# A nanobody on the β-sheet face of RaiA

The nanobody covered a stretch of β-sheet and an adjoining loop, a surface that mixed hydrophobic side chains with charged ones. The target was the ribosome-associated translation inhibitor RaiA from Lentisphaerota. Every structure and outcome described here came from computation, and none was measured.

Target sequence: MDIIVSARHFDLSEALKVQAENAAHAALDDLTLKISSVRVVLDIQKNVHKADVVVAIKNNLVSASAETVGDMNKSIVDALDKAGVQARKYLEKKQDHRDRDSIKEDAPAAE

Starting nanobody: QVQLVESGGGLVQPGRSLRLSCAASGYTISTALMAWYRQAPGKQRELVASILDEEFLVYADSVKGRFTISRDNGKNTVYLQMNSLKPEDTAVYYCNVNLKGYWGQGTQVTVSS

In silico complex, binder last:
């Protein structure tokens, strides 16, 4: 499982990179055989600390984000926990072999 | 009020190329996770390619080396360059923003002798 951490609008410290990597392992280690890569993008604008997470899982993607006022560690953990929930739901649906995960029910603009 | 309009599909012979476009309105795609999916008749919709920014690009194994996803933020448009097309690439292709339930109408790609 490859974890890529980057930052926008600030310099990414080694400590924060390690914190993001540890949070990714905490949230996703039970799925690591199914996950090829994790991208964590951190951003600070004014006092808003945002973490965006994308997880590549087999032939699919899940993503999540979180933001706080001044608490980047919480933003990171929250975003990764949400991504882990989405990844688990995807794998459970695929293992169940239900056609429900085709995403056709919520087709935007088609109506 | 997000709208995604796919275009550029068609009927082509194996080995030919097509370029798909996905124009977005009501939403600025410059920092969004943009993706192409495809769905063949009787099959589940599957991821083809995605782009988050210039540093994160994901491709399905079946299209690596043949397809290229790109984005033009000035035109608010995502592209899928499809080279060396094969009959198994036949599907309706959909673009998607941030993995939400917002789907366009799709564009049909048919690769047949």
């Amino acid at each position: 499982m490859d974890i890529i951490v980057s930052a926008r609008h600030f310099d990414l410290s080694e400590a924060l990179k390690v914190q993001a990597e540890n949070a990714a392992h905490a949230a996703l280690d039970d799925l690591t055989l199914k996950i090829s890569s994790v991208r964590v993008v951190l951003d600070i604008q004014k006092n808003v600390h945002k973490a965006d997470v994308v997880v590549a899982i087999k032939n699919n993607l899940v993503s999540a984000s979180a933001e706080t006022v001044g608490d980047m560690n919480k933003s990171i953990v929250d975003a990764l926990d949400k991504a882990g929930v989405q990844a688990r739901k995807y794998l459970e649906k695929k293992q169940d072999h239900r056609d429900r995960d085709s995403i056709k029910e919520d087709a935007p603009a088609a109506e | 009020q997000v709208q995604l309009v796919e275009s550029g599909g068609g009927l082509v012979q194996p080995g030919r190329s097509l370029r798909l476009s996905c124009a977005a309105s009501g939403y600025t795609i410059s920092t969004a996770l943009m993706a192409w999916y495809r769905q063949a008749p009787g099959k589940q919709r599957e991821l083809v390619a995605s782009i988050l920014d210039e540093e994160f690009l994901v491709y399905a194994d079946s299209v690596k080396g043949r397809f290229t996803i790109s984005r033009d933020n000035g035109k608010n448009t995502v592209y899928l360059q499809m080279n060396s097309l094969k009959p198994e690439d036949t599907a309706v292709y959909y673009c998607n923003v941030n993995l939400k339930g917002y789907w366009g109408q799709g564009t049909q790609v048919t690769v047949s002798s």

Residues are numbered sequentially along each chain, without an antibody numbering scheme. In the starting model, binder Leu33 and Phe56 lay against target Val54, while binder Asp53 and Glu55 formed salt bridges with target Arg39. Binder Leu47, Val58 and Leu99 gathered around target Leu61. Each trial edited the working design, meaning the best nanobody so far, and was compared with it.

## The CDR loops and the rim of the site

Trial 1 made Asp53Trp in CDR2. As far as predicted binding went, the edit was detrimental. The aspartate had paired with target Arg39, whereas the tryptophan variant could not be placed on the target with confidence. Trading a negative charge for a bulky ring probably left the arginine short of a partner, and Asp53 stayed.

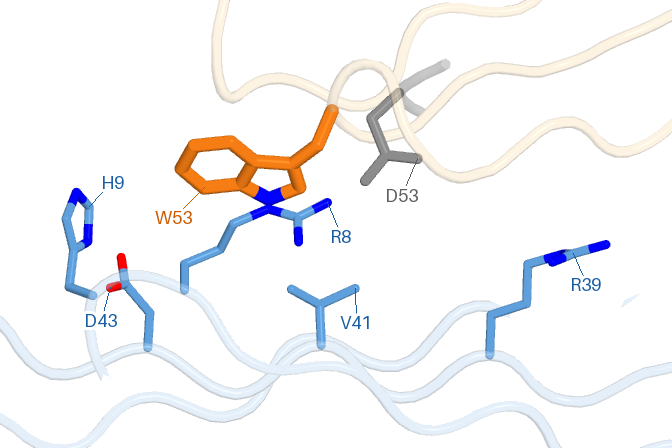
Asp53Trp near target Arg8, Arg39 and Val41, with the old side chain in gray, the new one in orange and target residues in blue. Throughout, dashed lines are the polar contacts of just the one model drawn; the text goes by what most predictions agree on, which may be fewer bonds.

With Gly101Leu in CDR3, trial 2 gave a nanobody expected to bind much less avidly. The glycine had only grazed target Ala107 and Pro108, and with leucine no reliable binding arrangement emerged. Such faint contacts explain little, though the loop may have needed glycine's small size or backbone freedom. The edit was dropped.

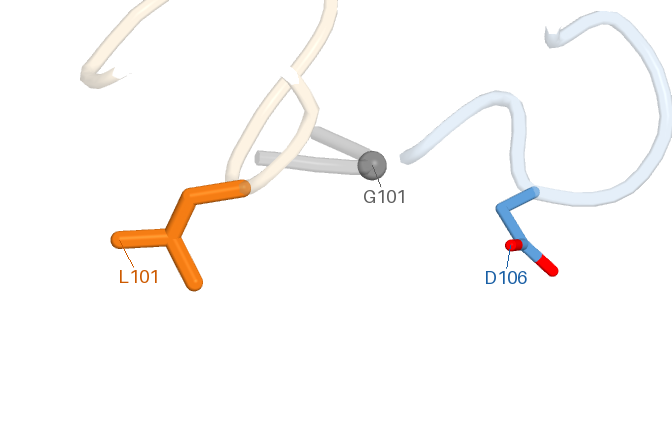
Gly101Leu, overlaid on the earlier design's pose, near target Asp106.

Trial 3 combined Thr31Glu/Tyr102Trp, in CDR1 and CDR3, and the computed effect on binding was favorable. Threonine had hardly reached target Arg8, but glutamate lay against it, formed a salt bridge and made a hydrogen bond involving the backbone. Neither aromatic residue at 102 held a steady target contact. The new charge pair was the likelier cause, although the edits were not tested separately. Both entered the working design.

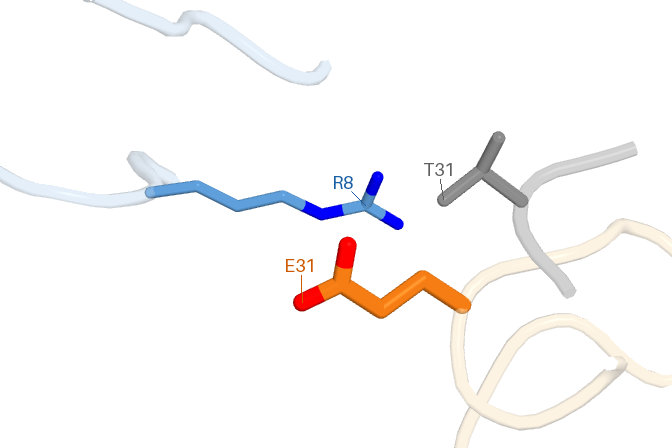
Thr31Glu beside target Arg8.

Trial 4's Glu55Asp, in CDR2, looked like a non-event for predicted binding. By then the glutamate only brushed target Ile4 and Arg39, and aspartate did the same. Shortening so loosely engaged a side chain while keeping its charge apparently mattered little. Glu55 was retained.

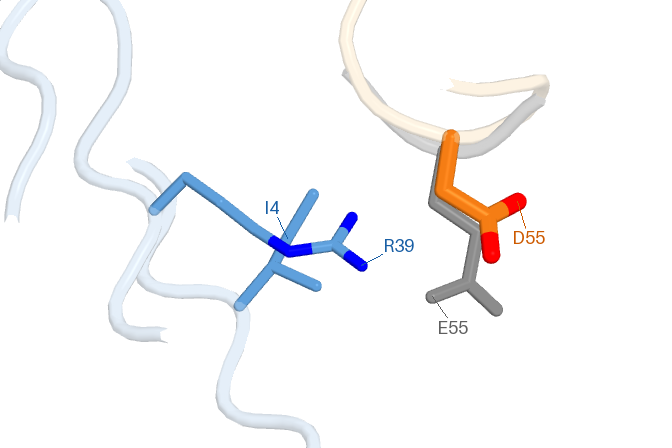
Glu55Asp beside target Ile4 and Arg39.

## Around target Val54 and Leu61

In trial 5, Leu33Phe in CDR1 was strongly detrimental to modelled binding. Leucine had rested on target Val54, while the phenylalanine variant found no convincing placement. Both side chains are hydrophobic, so the trouble may have been fitting a larger, rigid ring into the interface as it then stood. The working design kept Leu33.

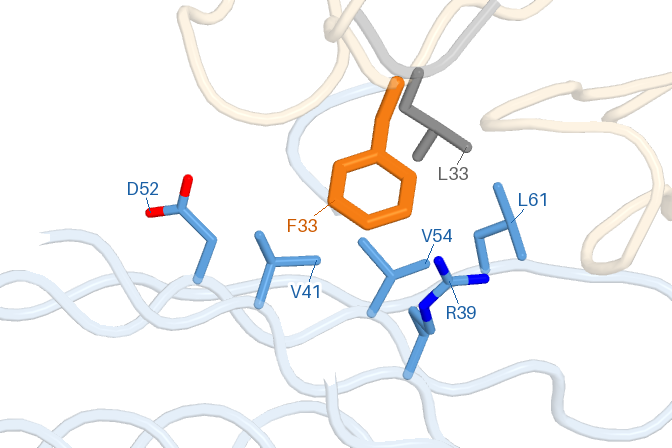
Leu33Phe among target Arg39, Val41, Val54 and Leu61.

With Leu99Tyr in CDR3, the nanobody of trial 6 was predicted to hold the target far less tightly. Leucine had nestled against target Leu61 and Val62, and tyrosine left the docking uncertain. A long ring with a polar tip may have been a poor match for this aliphatic patch. The edit was discarded.

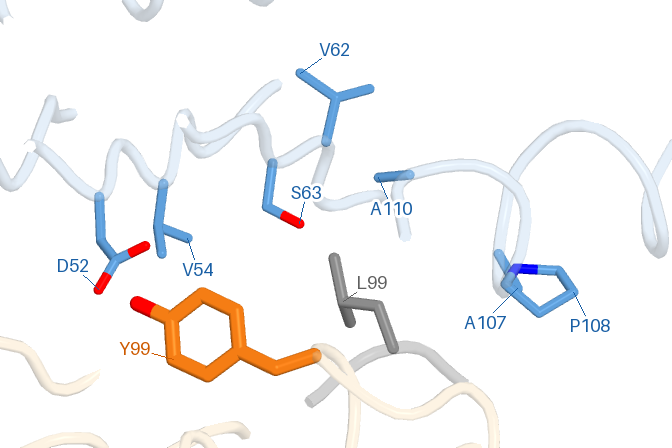
Leu99Tyr, overlaid on the earlier design's pose, near target Asp52, Val54, Val62 and Ser63.

Trial 7 introduced Asn98Pro in CDR3, with a favorable effect on predicted binding. Asparagine had made no lasting contact, whereas proline settled on target Leu61 and the nanobody shifted. Binder Leu33 reached Leu61 as binder Leu47 and Leu99 left it, and Leu99 gained target Asp52 and Ser63. Proline offers a nonpolar ring and restricts the backbone, either of which could have encouraged this arrangement. It was carried forward.

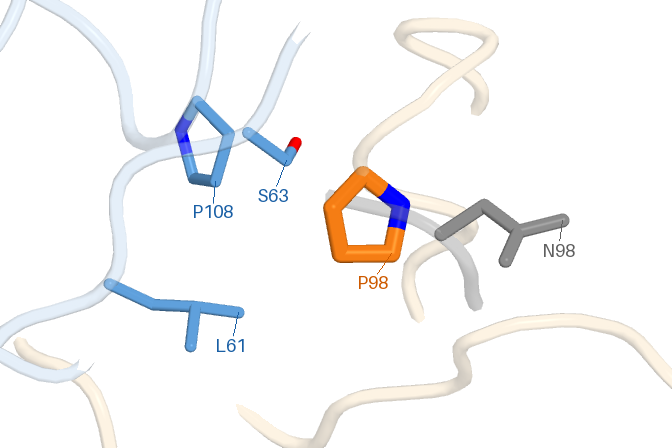
Asn98Pro near target Leu61, Ser63 and Pro108.

Trial 8 applied Leu33Phe again, now alongside Pro98, and the models read it as a gain for binding. Leucine had touched target Val54 and Leu61; phenylalanine spanned target Arg39, Val41 and Val54. The nanobody moved again. Its framework Tyr37 hydrogen-bonded to target Asn60 and the Leu61 backbone, and its Leu47 formed a backbone-to-backbone hydrogen bond with target Asn59, which binder Asp61 released.

Only Pro98 distinguished this variant from that of trial 5, so the proline had presumably repositioned the nanobody enough to admit the ring. An edit's value can depend on the rest of the design. Phe33 was adopted.

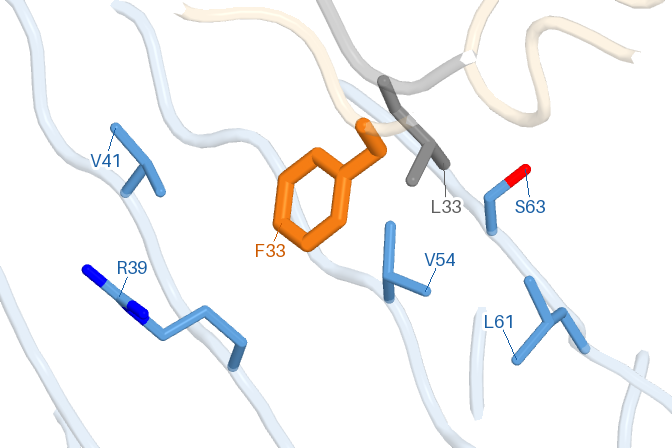
Leu33Phe among target Arg39, Val41, Val54, Leu61 and Ser63.

## CDR2 and the strand bearing target Arg39

Trial 9 made Phe56Leu in CDR2, which was highly detrimental as far as computed binding went. Phenylalanine had covered target Arg39 and Val54. Leucine instead touched target Ile4, with a backbone hydrogen bond to Arg39. As the nanobody shifted, its Asp53 lost the salt bridge to Arg39 and its Val58 left target Ala56. The broad ring seemed to have been holding CDR2 in place, and it was kept.

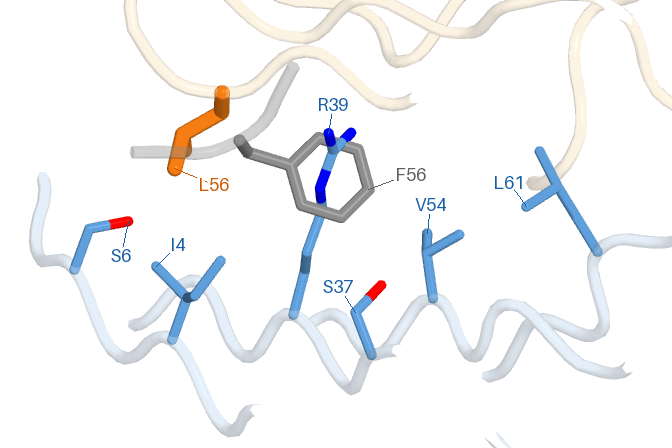
Phe56Leu near target Ile4, Ser37, Arg39 and Val54.

With Phe56Trp, trial 10 produced a nanobody expected to bind more avidly. Tryptophan preserved the contacts with target Arg39 and Val54 and extended to target Ser37, Val38 and Ala56. Its larger flat surface probably suited a site running across neighboring strands. Trp56 joined the working design.

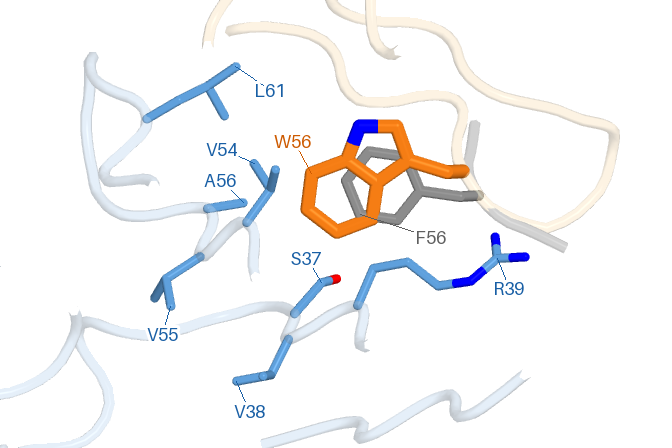
Phe56Trp near target Ser37, Val38, Arg39, Val54 and Ala56.

Trial 11 tested Asp53Ile, and its predicted effect on binding was very unfavorable. In place of the salt bridge to target Arg39, there was no trustworthy model of the complex. Like tryptophan earlier, isoleucine offered nothing to balance the arginine's charge, a plausible reason for both results. Asp53 remained.

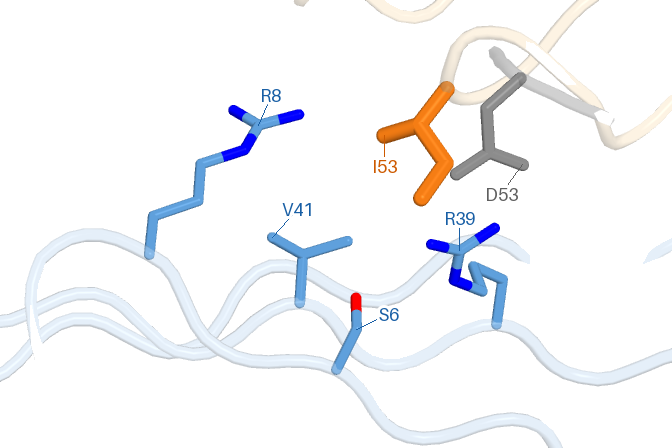
Asp53Ile, overlaid on the earlier design's pose, near target Ser6, Arg8, Arg39 and Val41.

Trial 12 paired Phe33Arg/Asp53Glu, which amounted to a heavy loss for modelled binding. Phe33 had lain on target Arg39, Val41 and Val54, and Asp53 had bridged to Arg39; the variant had no dependable docking. Arginine may have brought positive charge too near Arg39, or glutamate may have been too long for the bridge. The trial could not separate these possibilities, and neither edit was kept.

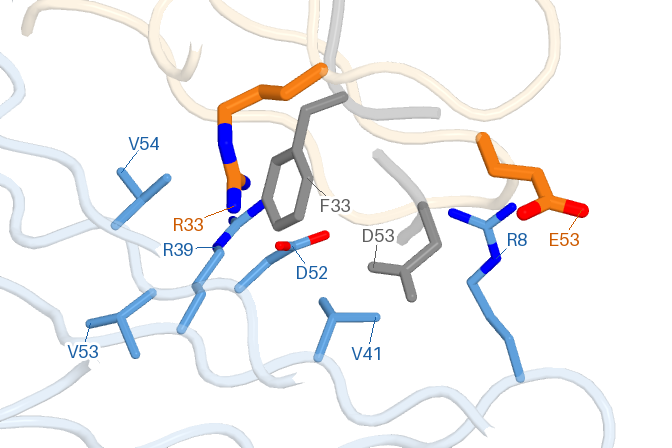
Phe33Arg/Asp53Glu near target Arg8, Arg39, Val41, Asp52 and Val54.

In trial 13, Asp53Asn was severely detrimental to predicted binding. The salt bridge dwindled to a glancing contact with target Arg39. Binder Trp56 traded its packing on target Ser37 and Val38 for a hydrogen bond to Ser37, and binder Glu55 left target Ile4. Asparagine is nearly aspartate's shape but neutral, making this the clearest sign that charge mattered here. The edit was rejected.

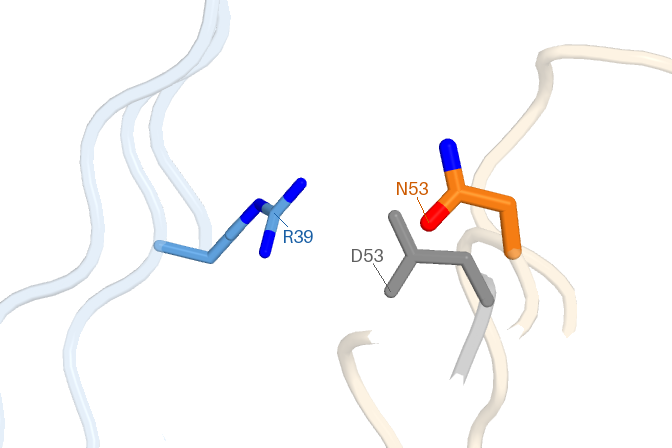
Asp53Asn beside target Arg39.

## Across the sheet, from CDR1 to CDR3

With Phe33Tyr, the nanobody of trial 14 was computed to bind far more weakly. Tyrosine kept target Val54 and touched Leu61, but gave up phenylalanine's contacts with Arg39 and Val41. Binder Trp56 took over target Ile4 from Glu55, and binder Leu99 lost target Ala64. The added hydroxyl, which needs room and a hydrogen-bonding partner, may have displaced the ring. Phe33 stayed.

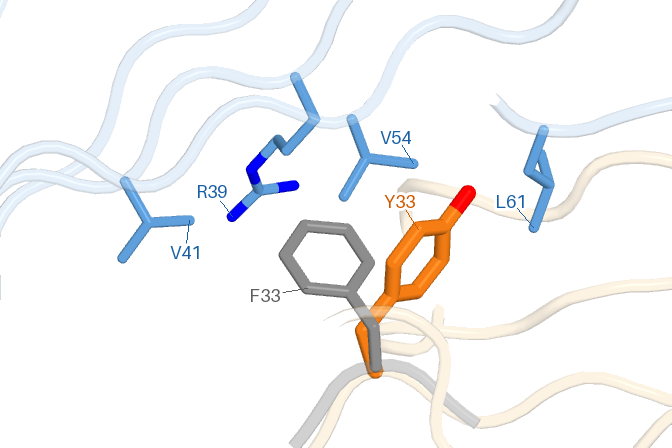
Phe33Tyr among target Arg39, Val41, Val54 and Leu61.

Trial 15 combined Glu31Tyr/Phe33Leu, with a sharply unfavorable effect on expected binding. Tyrosine retained the packing and backbone hydrogen bond with target Arg8 but could not form the salt bridge. Leucine reached only target Val54, leaving Arg39 and Val41. Binder Glu55 and Trp56 also slipped off target Ile4 and Val38, respectively. Lost charge, lost coverage or both could have been responsible, and both edits were dropped.

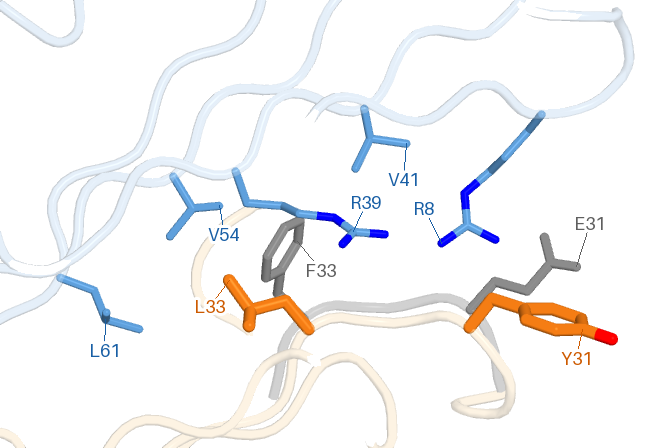
Glu31Tyr/Phe33Leu near target Arg8, Arg39, Val41 and Val54.

Trial 16's Trp56Met came out as a major loss for predicted binding. Where tryptophan had spread from target Ser37 to Ala56, methionine touched Ile4 and Arg39, with a backbone hydrogen bond to the latter. The nanobody shifted, breaking the salt bridges from its Glu31 to target Arg8 and from its Asp53 to target Arg39, and its Leu52 also left Arg39. The resemblance to leucine at this position suggested that hydrophobicity without a ring was insufficient. Trp56 was retained.

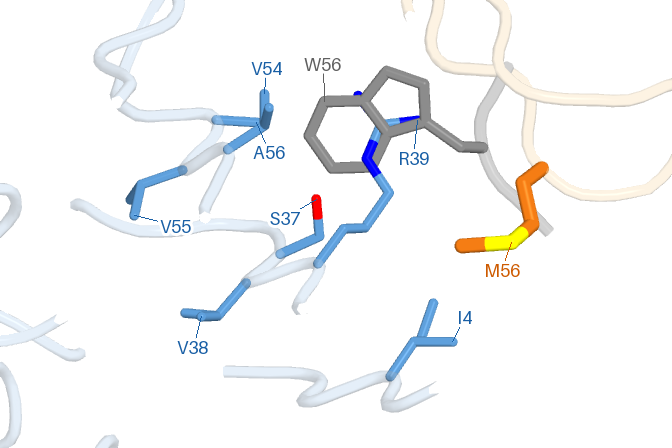
Trp56Met near target Ile4, Ser37, Arg39, Val54 and Ala56.

Trial 17 made the reversion Pro98Asn, which was detrimental in terms of modelled binding. Proline had rested on target Leu61 and by then had a backbone hydrogen bond to target Ser63. Asparagine also touched Leu61 and hydrogen-bonded to Ser63, so the contacts hardly explained the difference. Proline's restraint on the loop was a possible reason, and Pro98 remained.

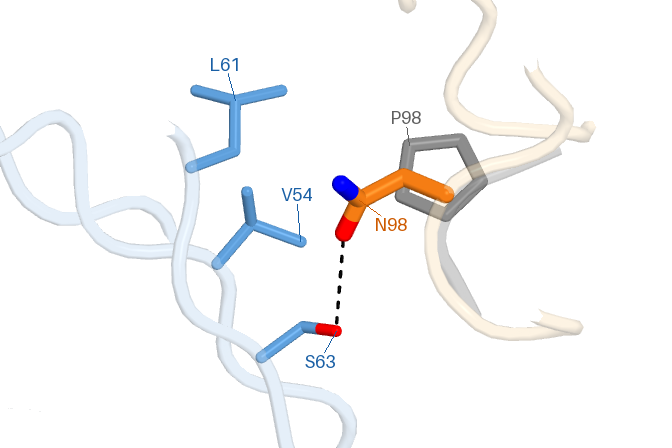
Pro98Asn near target Val54, Leu61 and Ser63.

With Asp53Val, trial 18 yielded a nanobody predicted to bind much less avidly. Valine merely skimmed target Arg39, where aspartate had formed a salt bridge. Binder Trp56 lost target Val54 and Ala56, and binder Glu55 lost target Ile4. The charge pair thus seemed to steady the surrounding CDR2 contacts as well. The edit was set aside.

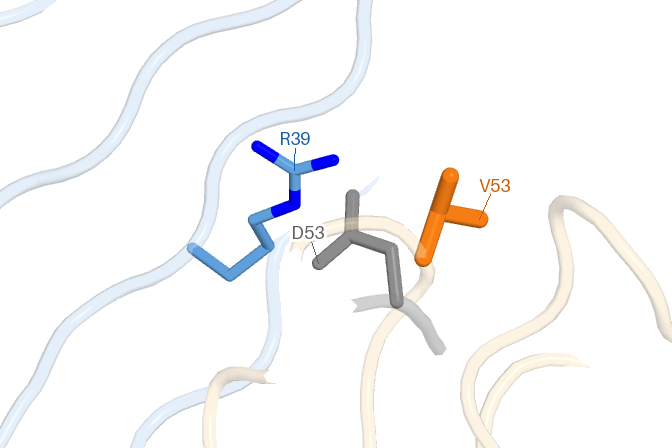
Asp53Val beside target Arg39.

Trial 19 tried Pro98Ile, and the computed effect on binding was unfavorable. Isoleucine still lay on target Leu61, but the hydrogen bond to target Ser63 disappeared, as did the one from binder Tyr37 to the Leu61 backbone. Since both polar and hydrophobic alternatives fell short, proline's contribution probably lay in shaping the backbone. Pro98 was kept.

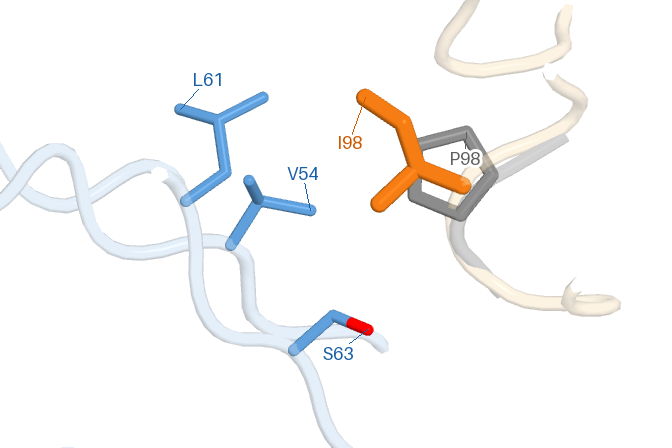
Pro98Ile near target Val54, Leu61 and Ser63.

## What the RaiA surface asks of a binder

The best design overall was the one from trial 10, carrying Thr31Glu/Leu33Phe/Phe56Trp/Asn98Pro/Tyr102Trp. It was predicted to bind far better than the starting nanobody, and its interface was modelled with confidence.

Final nanobody: QVQLVESGGGLVQPGRSLRLSCAASGYTISEAFMAWYRQAPGKQRELVASILDEEWLVYADSVKGRFTISRDNGKNTVYLQMNSLKPEDTAVYYCNVPLKGWWGQGTQVTVSS

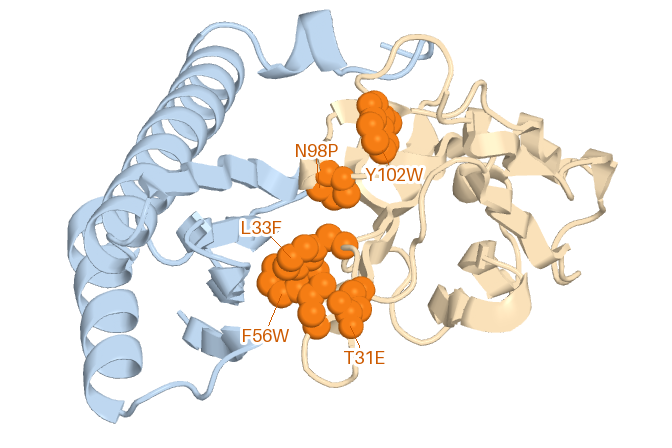
The whole final complex, with the target in pale blue, the binder in pale orange and the side chains that differ from the start as orange spheres.

The predictions favored acidic partners for the target's arginines. Binder Asp53 opposite Arg39 had the firmest support, since every neutral replacement tried did worse. Binder Glu31 opposite Arg8 also looked useful, though it was never changed alone. Position 55 accepted either acid.

On the sheet, the models preferred aromatic rings: binder Trp56 across target Ser37 to Arg39, Val54 and Ala56, and binder Phe33 over target Arg39, Val41 and Val54. Phe33 helped only once Pro98 sat beside target Leu61 and Ser63. Binder Leu99 extended the contact to target Asp52 and Ala64, while framework Tyr37 and Leu47 held the target's Asn59 to Leu61 segment.

The predictions argued against removing the charge at binder position 53, putting leucine or methionine at 56, adding a hydroxyl to Phe33 or replacing Pro98. They also disfavored tyrosine at 99 and leucine at 101, although each was tried only before the nanobody shifted on the sheet.